# A nanobody against a ParB N-terminal domain

The target was a ParB N-terminal domain-containing protein from a Halanaerobiaceae bacterium, and the binder was a 117-residue nanobody. All structures and binding outcomes here were predicted by computer, and none was measured in an assay.

Target sequence: MLSALSLFRKPRYKSFSEEVNGRKLISRSYKGTRPIDVNKVVGSVGRCQNGQKECIDKHSQRYQNIKKALQNLQVLPAIKVYVLDNEYYIVDGHHRVEASKEVGVEFLDAEIIEFKYH

Starting nanobody: QVQLQESGGGLVQAGGSLRLSCKASGIIFKDYTMTWYRQAPGKERELVALITIGGAANTVDSVKGRFTISRDNVQNTVYLEMNNLKPEDTAVYYCNARRYSTRENYWGQGTQVTVSS

Predicted complex (target, then binder):
């Protein structure tokens, strides 16, 4: 059996619902569209949580097209994220985030809802 | 009517720094994606850096860590801060404003950057 440490070396997206489970909501704030650092994206809401080691088929034509667009710095639609403790959880845009990390694009525009919990 | 005016170019030694500015008039600046391109003699114009209307700023790999694009929507100006300049950065630098919804695409006249050995 693989050690627990080797399992943690293959990062999965954190689940937003699990991170806030049992906590009391303090605030929910709409922040509009802002650039975010893709390297602070650590989790997901509704997709890729509870899930698959790979929630995105990186061999698909869709993923390859997004990757090529990002390599050429083409403008893509803003992603959607929740923010908890300065970390981002994807609501929509999993392909854009994953492709950005792969090709070294550091910033994406994101529509942001910030959550604070006790 | 639409004008993009670049400034800040010049002659600089390798390792030096320059800050280019591009002031826009005749457009609602905040609605445009701003891009810096450059063209060296005998070469095709190439993308250098882009900043979206939302503020996401990215550069091509060849200048990553050395160049930074930024914008000031109050002053209607986009900047290119260039550090650790190399002779291969020598080119005419062009400012570009693009609004995708209307397919508008405007260019400045360019500013020369020359990096000596």

Residues are numbered sequentially along each chain, without an antibody numbering scheme.

The starting design met the target mostly through its CDR2 loop. Binder A56 lay against target strand residues F107 and L108 and made a backbone hydrogen bond with D109. Binder T52 also bonded to D109, and binder N58 to the backbone of E106 and F107. Nearby, the target's hydrophobic loop residues L73 and V75 were covered by binder L47, L50, T52, N58 and Y100. Framework residue K64 bonded to the backbone of target G104. This design was the first lead, and each variant was built on the lead of the moment.

## T52D

Binder T52, which rested on target V75 and hydrogen-bonded to D109, became aspartate. Relative to the current lead, T52D made a far poorer predicted binder. No reliable pose emerged. Aspartate would replace a hydrogen-bond donor with a negative charge facing D109, so repulsion was a likely cause.

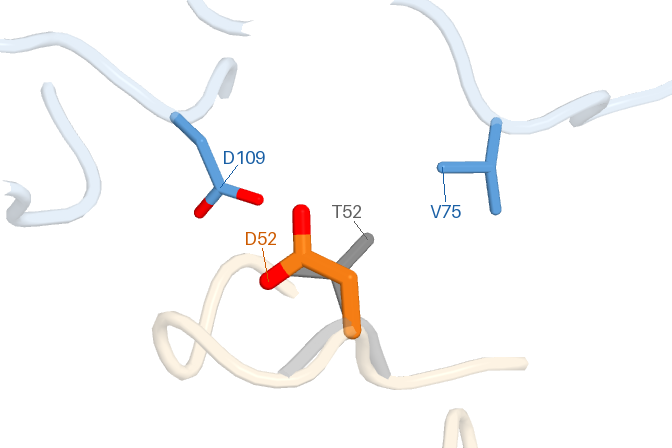
T52D overlaid on the earlier pose beside target V75 and D109, with the old side chain gray, the new one orange and target residues blue. Each close-up shows one of several predicted models, with close polar atoms joined by dashes; some don't hold up in repeat predictions, and the text doesn't count them.

## D31K/G54V

Binder D31, in CDR1, had no consistent target contact, while G54, in CDR2, only grazed target T33, R34, P35 and D109. When both swaps were introduced, predicted binding improved, and the variant became the lead.

V54 packed against all four residues, and K31 made no stable contact. Binder T52 settled against D109, while A56 lost its backbone bond to it. Valine's added surface on the target strands was a plausible explanation, although the swaps were not tested separately.

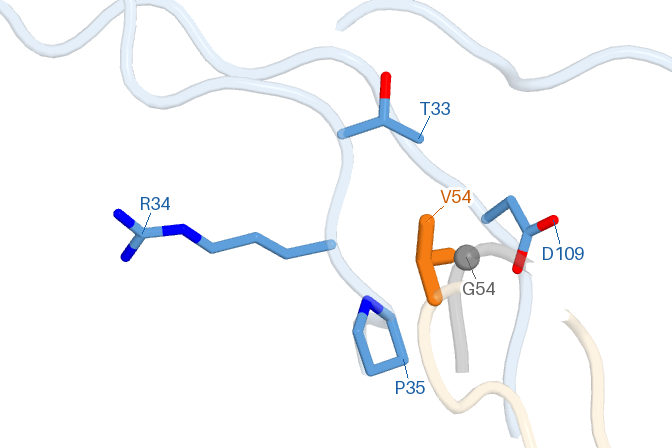
G54V with target T33, R34, P35 and D109.

## A56H

Histidine replaced binder A56, whose methyl group lay against target F107 and L108. For predicted binding, A56H was strongly detrimental. The complex could not be placed with confidence, probably because a ring needed more room than this close approach to the strand allowed.

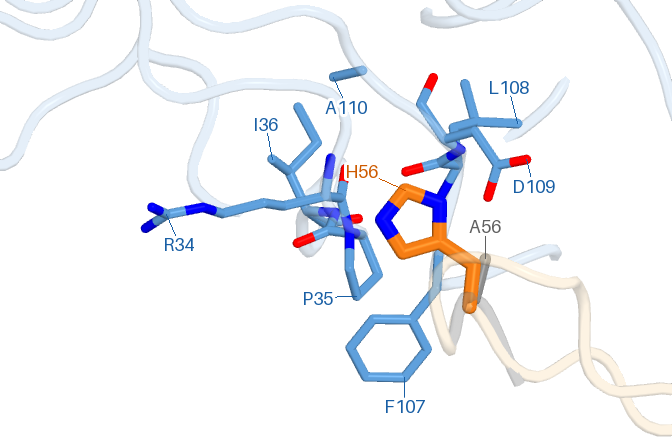
A56H overlaid on the earlier pose among target R34 to I36 and F107 to A110.

## G55L

Binder G55, which only brushed target P35, became leucine. With G55L installed, the nanobody was predicted to be a much inferior binder, and it had no dependable pose. That faint contact explained little. Glycine permits backbone angles that other residues resist, and the CDR2 turn may have needed them.

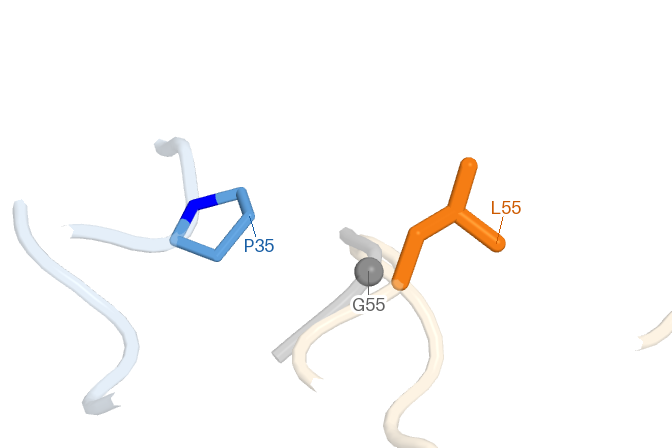
G55L near target P35.

## T52V

Valine replaced binder T52, which now packed against both V75 and D109 of the target and still bonded to D109. Carrying T52V, the nanobody was predicted to bind far worse than the lead, with no credible pose. Valine has nearly the shape of threonine but lacks its hydroxyl, which pointed to the hydrogen bond as the important feature.

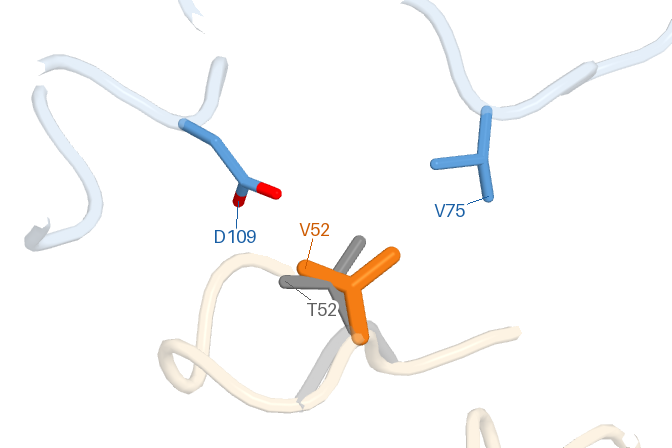
T52V overlaid on the earlier pose beside target V75 and D109.

## N58K

Binder N58, which lay on target L73 and bonded to the backbone of E106 and F107, became lysine. In the presence of N58K, modelled binding appeared greatly diminished, and the pose was uncertain. Asparagine's short amide can both donate and accept hydrogen bonds, a pairing with the backbone that a long, charged lysine probably could not reproduce.

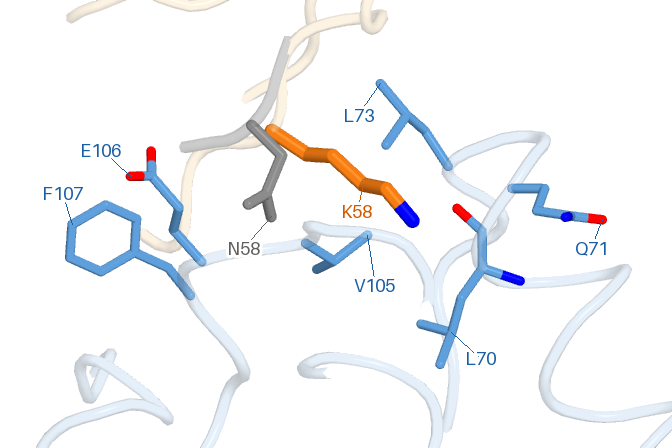
N58K overlaid on the earlier pose near target L73 and V105 to F107.

## T59I

Binder T59, in slight contact with target L73, became isoleucine. Relative to the lead, T59I made a far poorer predicted binder, without a trustworthy pose. The contacts did not explain this, though threonine may have helped to support the neighboring N58.

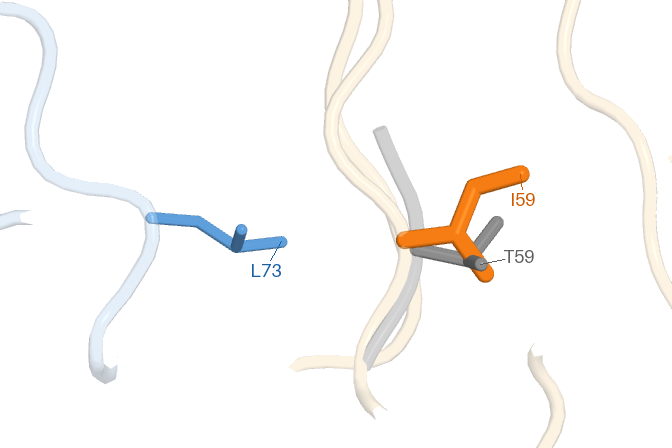
T59I overlaid on the earlier pose near target L73.

## L50I/N58L

This variant changed binder L50, which packed on target V75, and N58, which touched L73 and bonded to the backbone of E106 and F107. With both swaps introduced, predicted binding weakened sharply, and no reliable pose was found. Leucine could not make the amide's hydrogen bonds, a likely cost, but this variant alone could not divide the loss between the swaps.

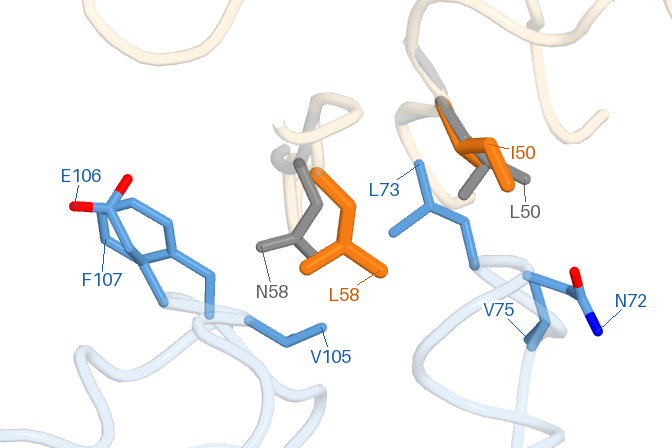
L50I/N58L overlaid on the earlier pose near target L73, V75, E106 and F107.

## A57E/T59R

Charged residues replaced binder A57 and T59, which lightly touched target F107 and L73, respectively. For predicted binding, the pair was strongly detrimental and left the pose in doubt. Long charged side chains on both sides of N58 may have disturbed its placement, but neither swap could be singled out.

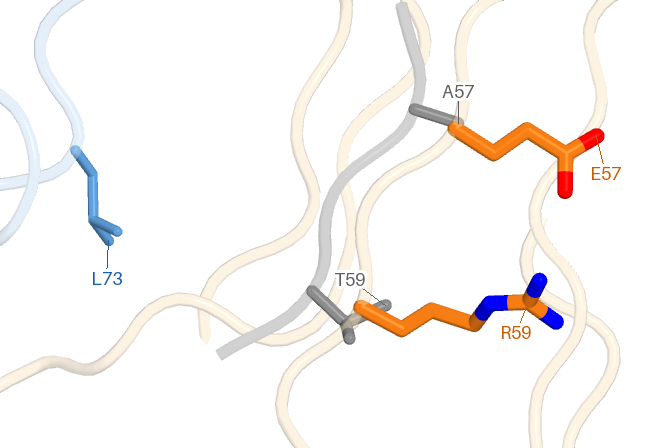
A57E/T59R with target L73.

## T52R

Arginine replaced binder T52, which sat against target V75 and D109 and bonded to the latter. With T52R installed, the nanobody was predicted to be a much inferior binder, with no convincing pose. A salt bridge to D109 was conceivable, but arginine was probably too long for a space that suited a short hydroxyl side chain.

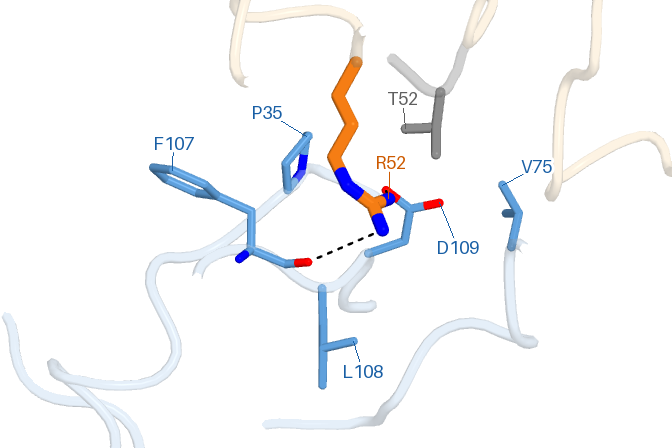
T52R among target P35, V75 and F107 to D109.

## T52S/Y100I

Serine replaced binder T52, the hydrogen-bond partner of target D109, and isoleucine replaced Y100 in CDR3. Both old residues packed on target V75. Carrying the two swaps, the nanobody was predicted to bind better and became the new lead.

S52 kept the V75 contact and the bond to D109, though it no longer packed against D109. I100 only skimmed V75, and binder L47 gained a contact with target helix residue N72. Smaller side chains may have let the surfaces settle together, but the gain could not be assigned to either swap. Serine was the only replacement tried at 52 that preserved the hydroxyl.

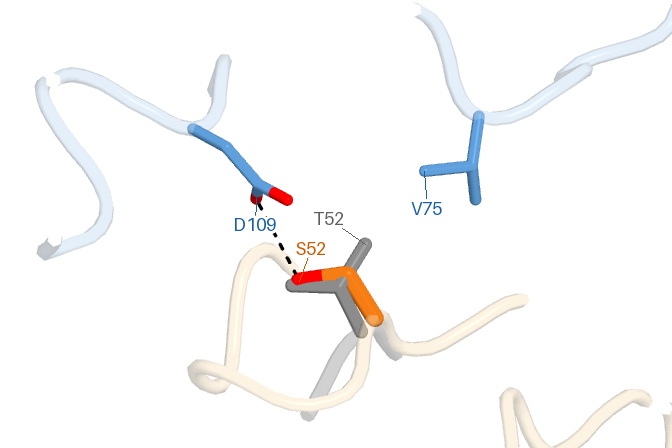
T52S beside target V75 and D109.

## T59L

Leucine replaced binder T59, still at the fringe of target L73. In the presence of T59L, modelled binding appeared greatly diminished. L59 touched L73 just as lightly, and the binder's T33 and I100 now packed on target V75. These contacts did not account for the loss, but like T59I, the result suggested that a larger hydrophobic residue was unsuitable here.

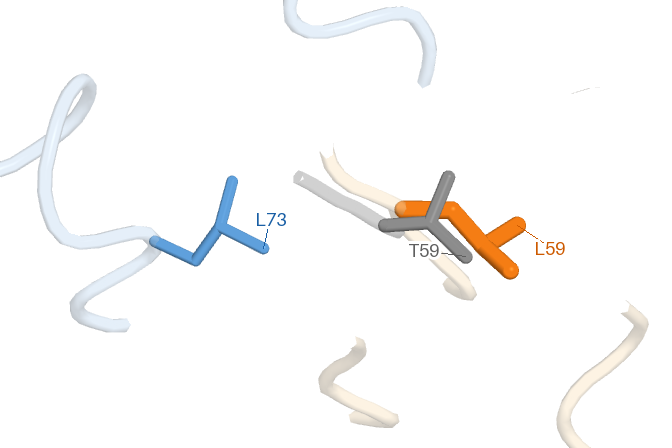
T59L near target L73.

## A56S

Binder A56, lying against target F107 and L108, became serine. Relative to the lead, A56S made a better predicted binder, and it was carried forward.

S56 kept both contacts and added hydrogen bonds to the backbone of L108 and D109, as well as to the D109 side chain. Serine was apparently small enough to fit where histidine had not, while offering a hydroxyl to the strand's polar groups.

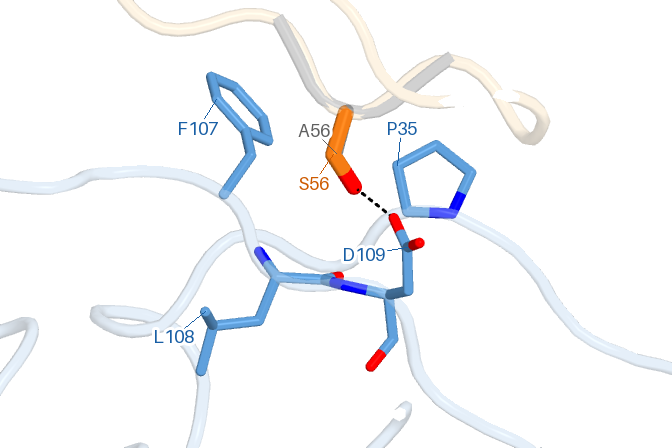
A56S with target P35, F107, L108 and D109.

## L50I

Binder L50, by now packed on both L73 and V75 of the target, became isoleucine. When this swap was introduced alone, predicted binding stayed about the same, and the lead was unchanged. I50 kept both contacts, as might be expected of an equally large hydrophobic residue. This suggested that N58L had caused the earlier pair's loss, although the lead had changed since then.

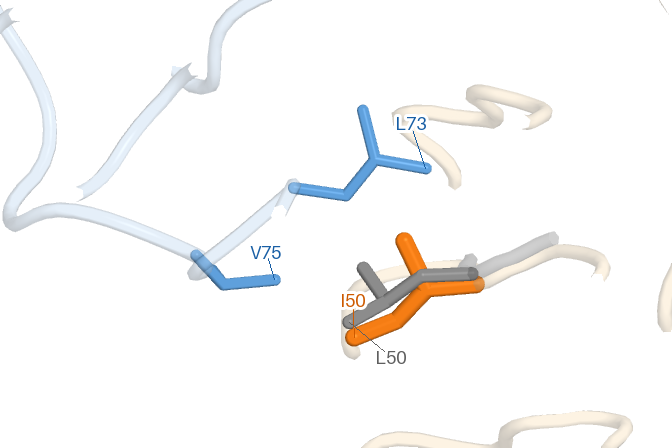
L50I with target L73 and V75.

## A57V/N58M

Valine replaced binder A57, which grazed target F107, and methionine replaced N58, which lay on L73 and bonded to the backbone of E106 and F107. For predicted binding, the pair was strongly detrimental, and no dependable pose resulted. Loss of the amide was again a likely cause, though valine could have contributed.

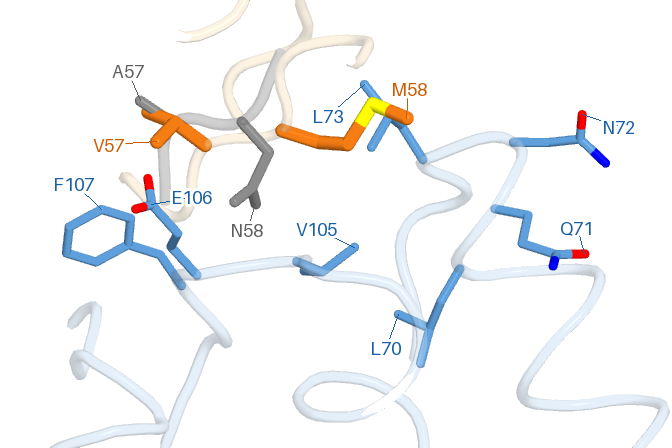
A57V/N58M overlaid on the earlier pose near target L70 to L73 and V105 to F107.

## L50V

Binder L50, in contact with target L73 and V75, was shortened to valine. With L50V installed, the nanobody was predicted to be a superior binder and became the lead.

V50 kept the L73 contact but no longer packed on V75, so added contact did not explain the gain. Because isoleucine, which branches like valine, had been neutral, the smaller size may have eased the fit against the target loop.

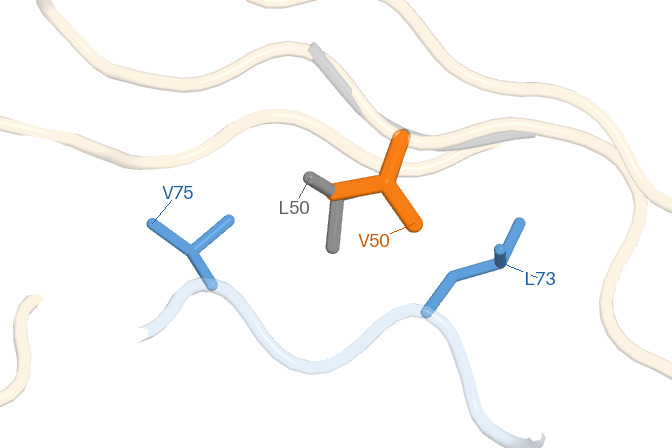
L50V with target L73 and V75.

## N58F

Phenylalanine replaced binder N58, which now packed on target L73 and F107 and retained its bonds to the backbone of E106 and F107. Carrying N58F, the nanobody was predicted to bind far worse than the lead, with no reliable pose. Despite the hydrophobic neighbors, a bulky ring apparently could not stand in for the amide's hydrogen bonds.

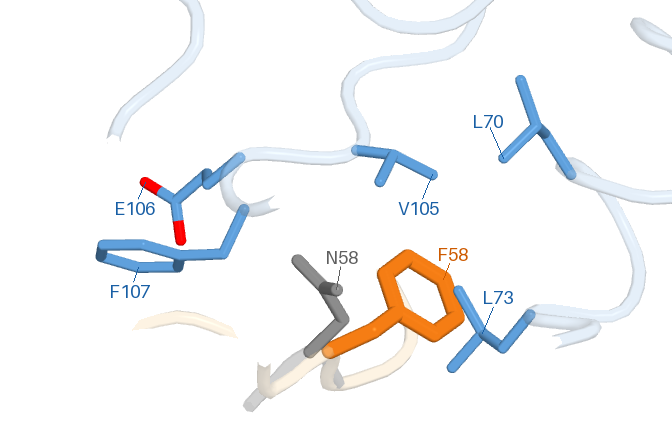
N58F overlaid on the earlier pose near target L70, L73 and V105 to F107.

## The final design

The best design overall carried D31K/L50V/T52S/G54V/A56S/Y100I. It was predicted to bind far better than the starting nanobody, and its interface was modelled with confidence.

Final nanobody: QVQLQESGGGLVQAGGSLRLSCKASGIIFKKYTMTWYRQAPGKERELVAVISIVGSANTVDSVKGRFTISRDNVQNTVYLEMNNLKPEDTAVYYCNARRISTRENYWGQGTQVTVSS

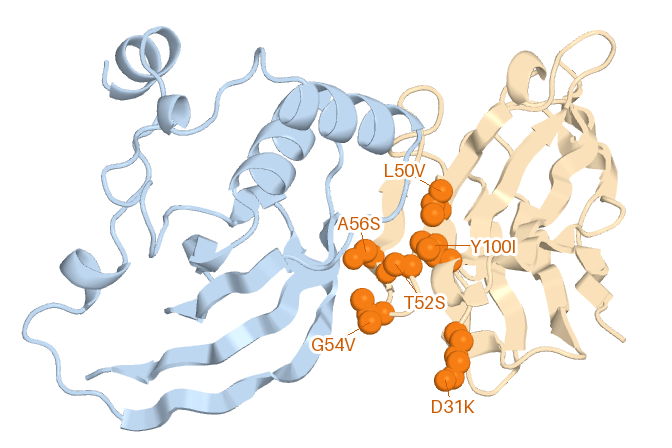
The final complex, with the target pale blue, the binder pale orange and side chains that differ from the start as orange spheres.

## What the target wants from a binder

The predictions favored compact polar side chains along the target's E106 to D109 segment. Serines at binder positions 52 and 56 supplied hydrogen bonds to D109, with S56 also reaching the strand backbone. Asparagine at 58 paired with the backbone of E106 and F107, and every variant that replaced it fared far worse.

Modest hydrophobic residues completed the favored interface: binder V50 on target L73, L47 on N72 and L73, and V54 on T33, R34 and D109. Binder K64 kept its bond to the G104 backbone, although neither it nor L47 was varied. The separate contributions of K31, S52, V54 and I100 remained unresolved.

The predictions argued against removing the hydroxyl at binder position 52, adding bulk at 52 or 56, or replacing the amide at 58. They also favored keeping G55 and T59 despite their slight contacts, and, less certainly, A57, which was changed only in pairs. On this surface, small side chains with well-placed hydrogen bonds generally fared better than large or charged ones.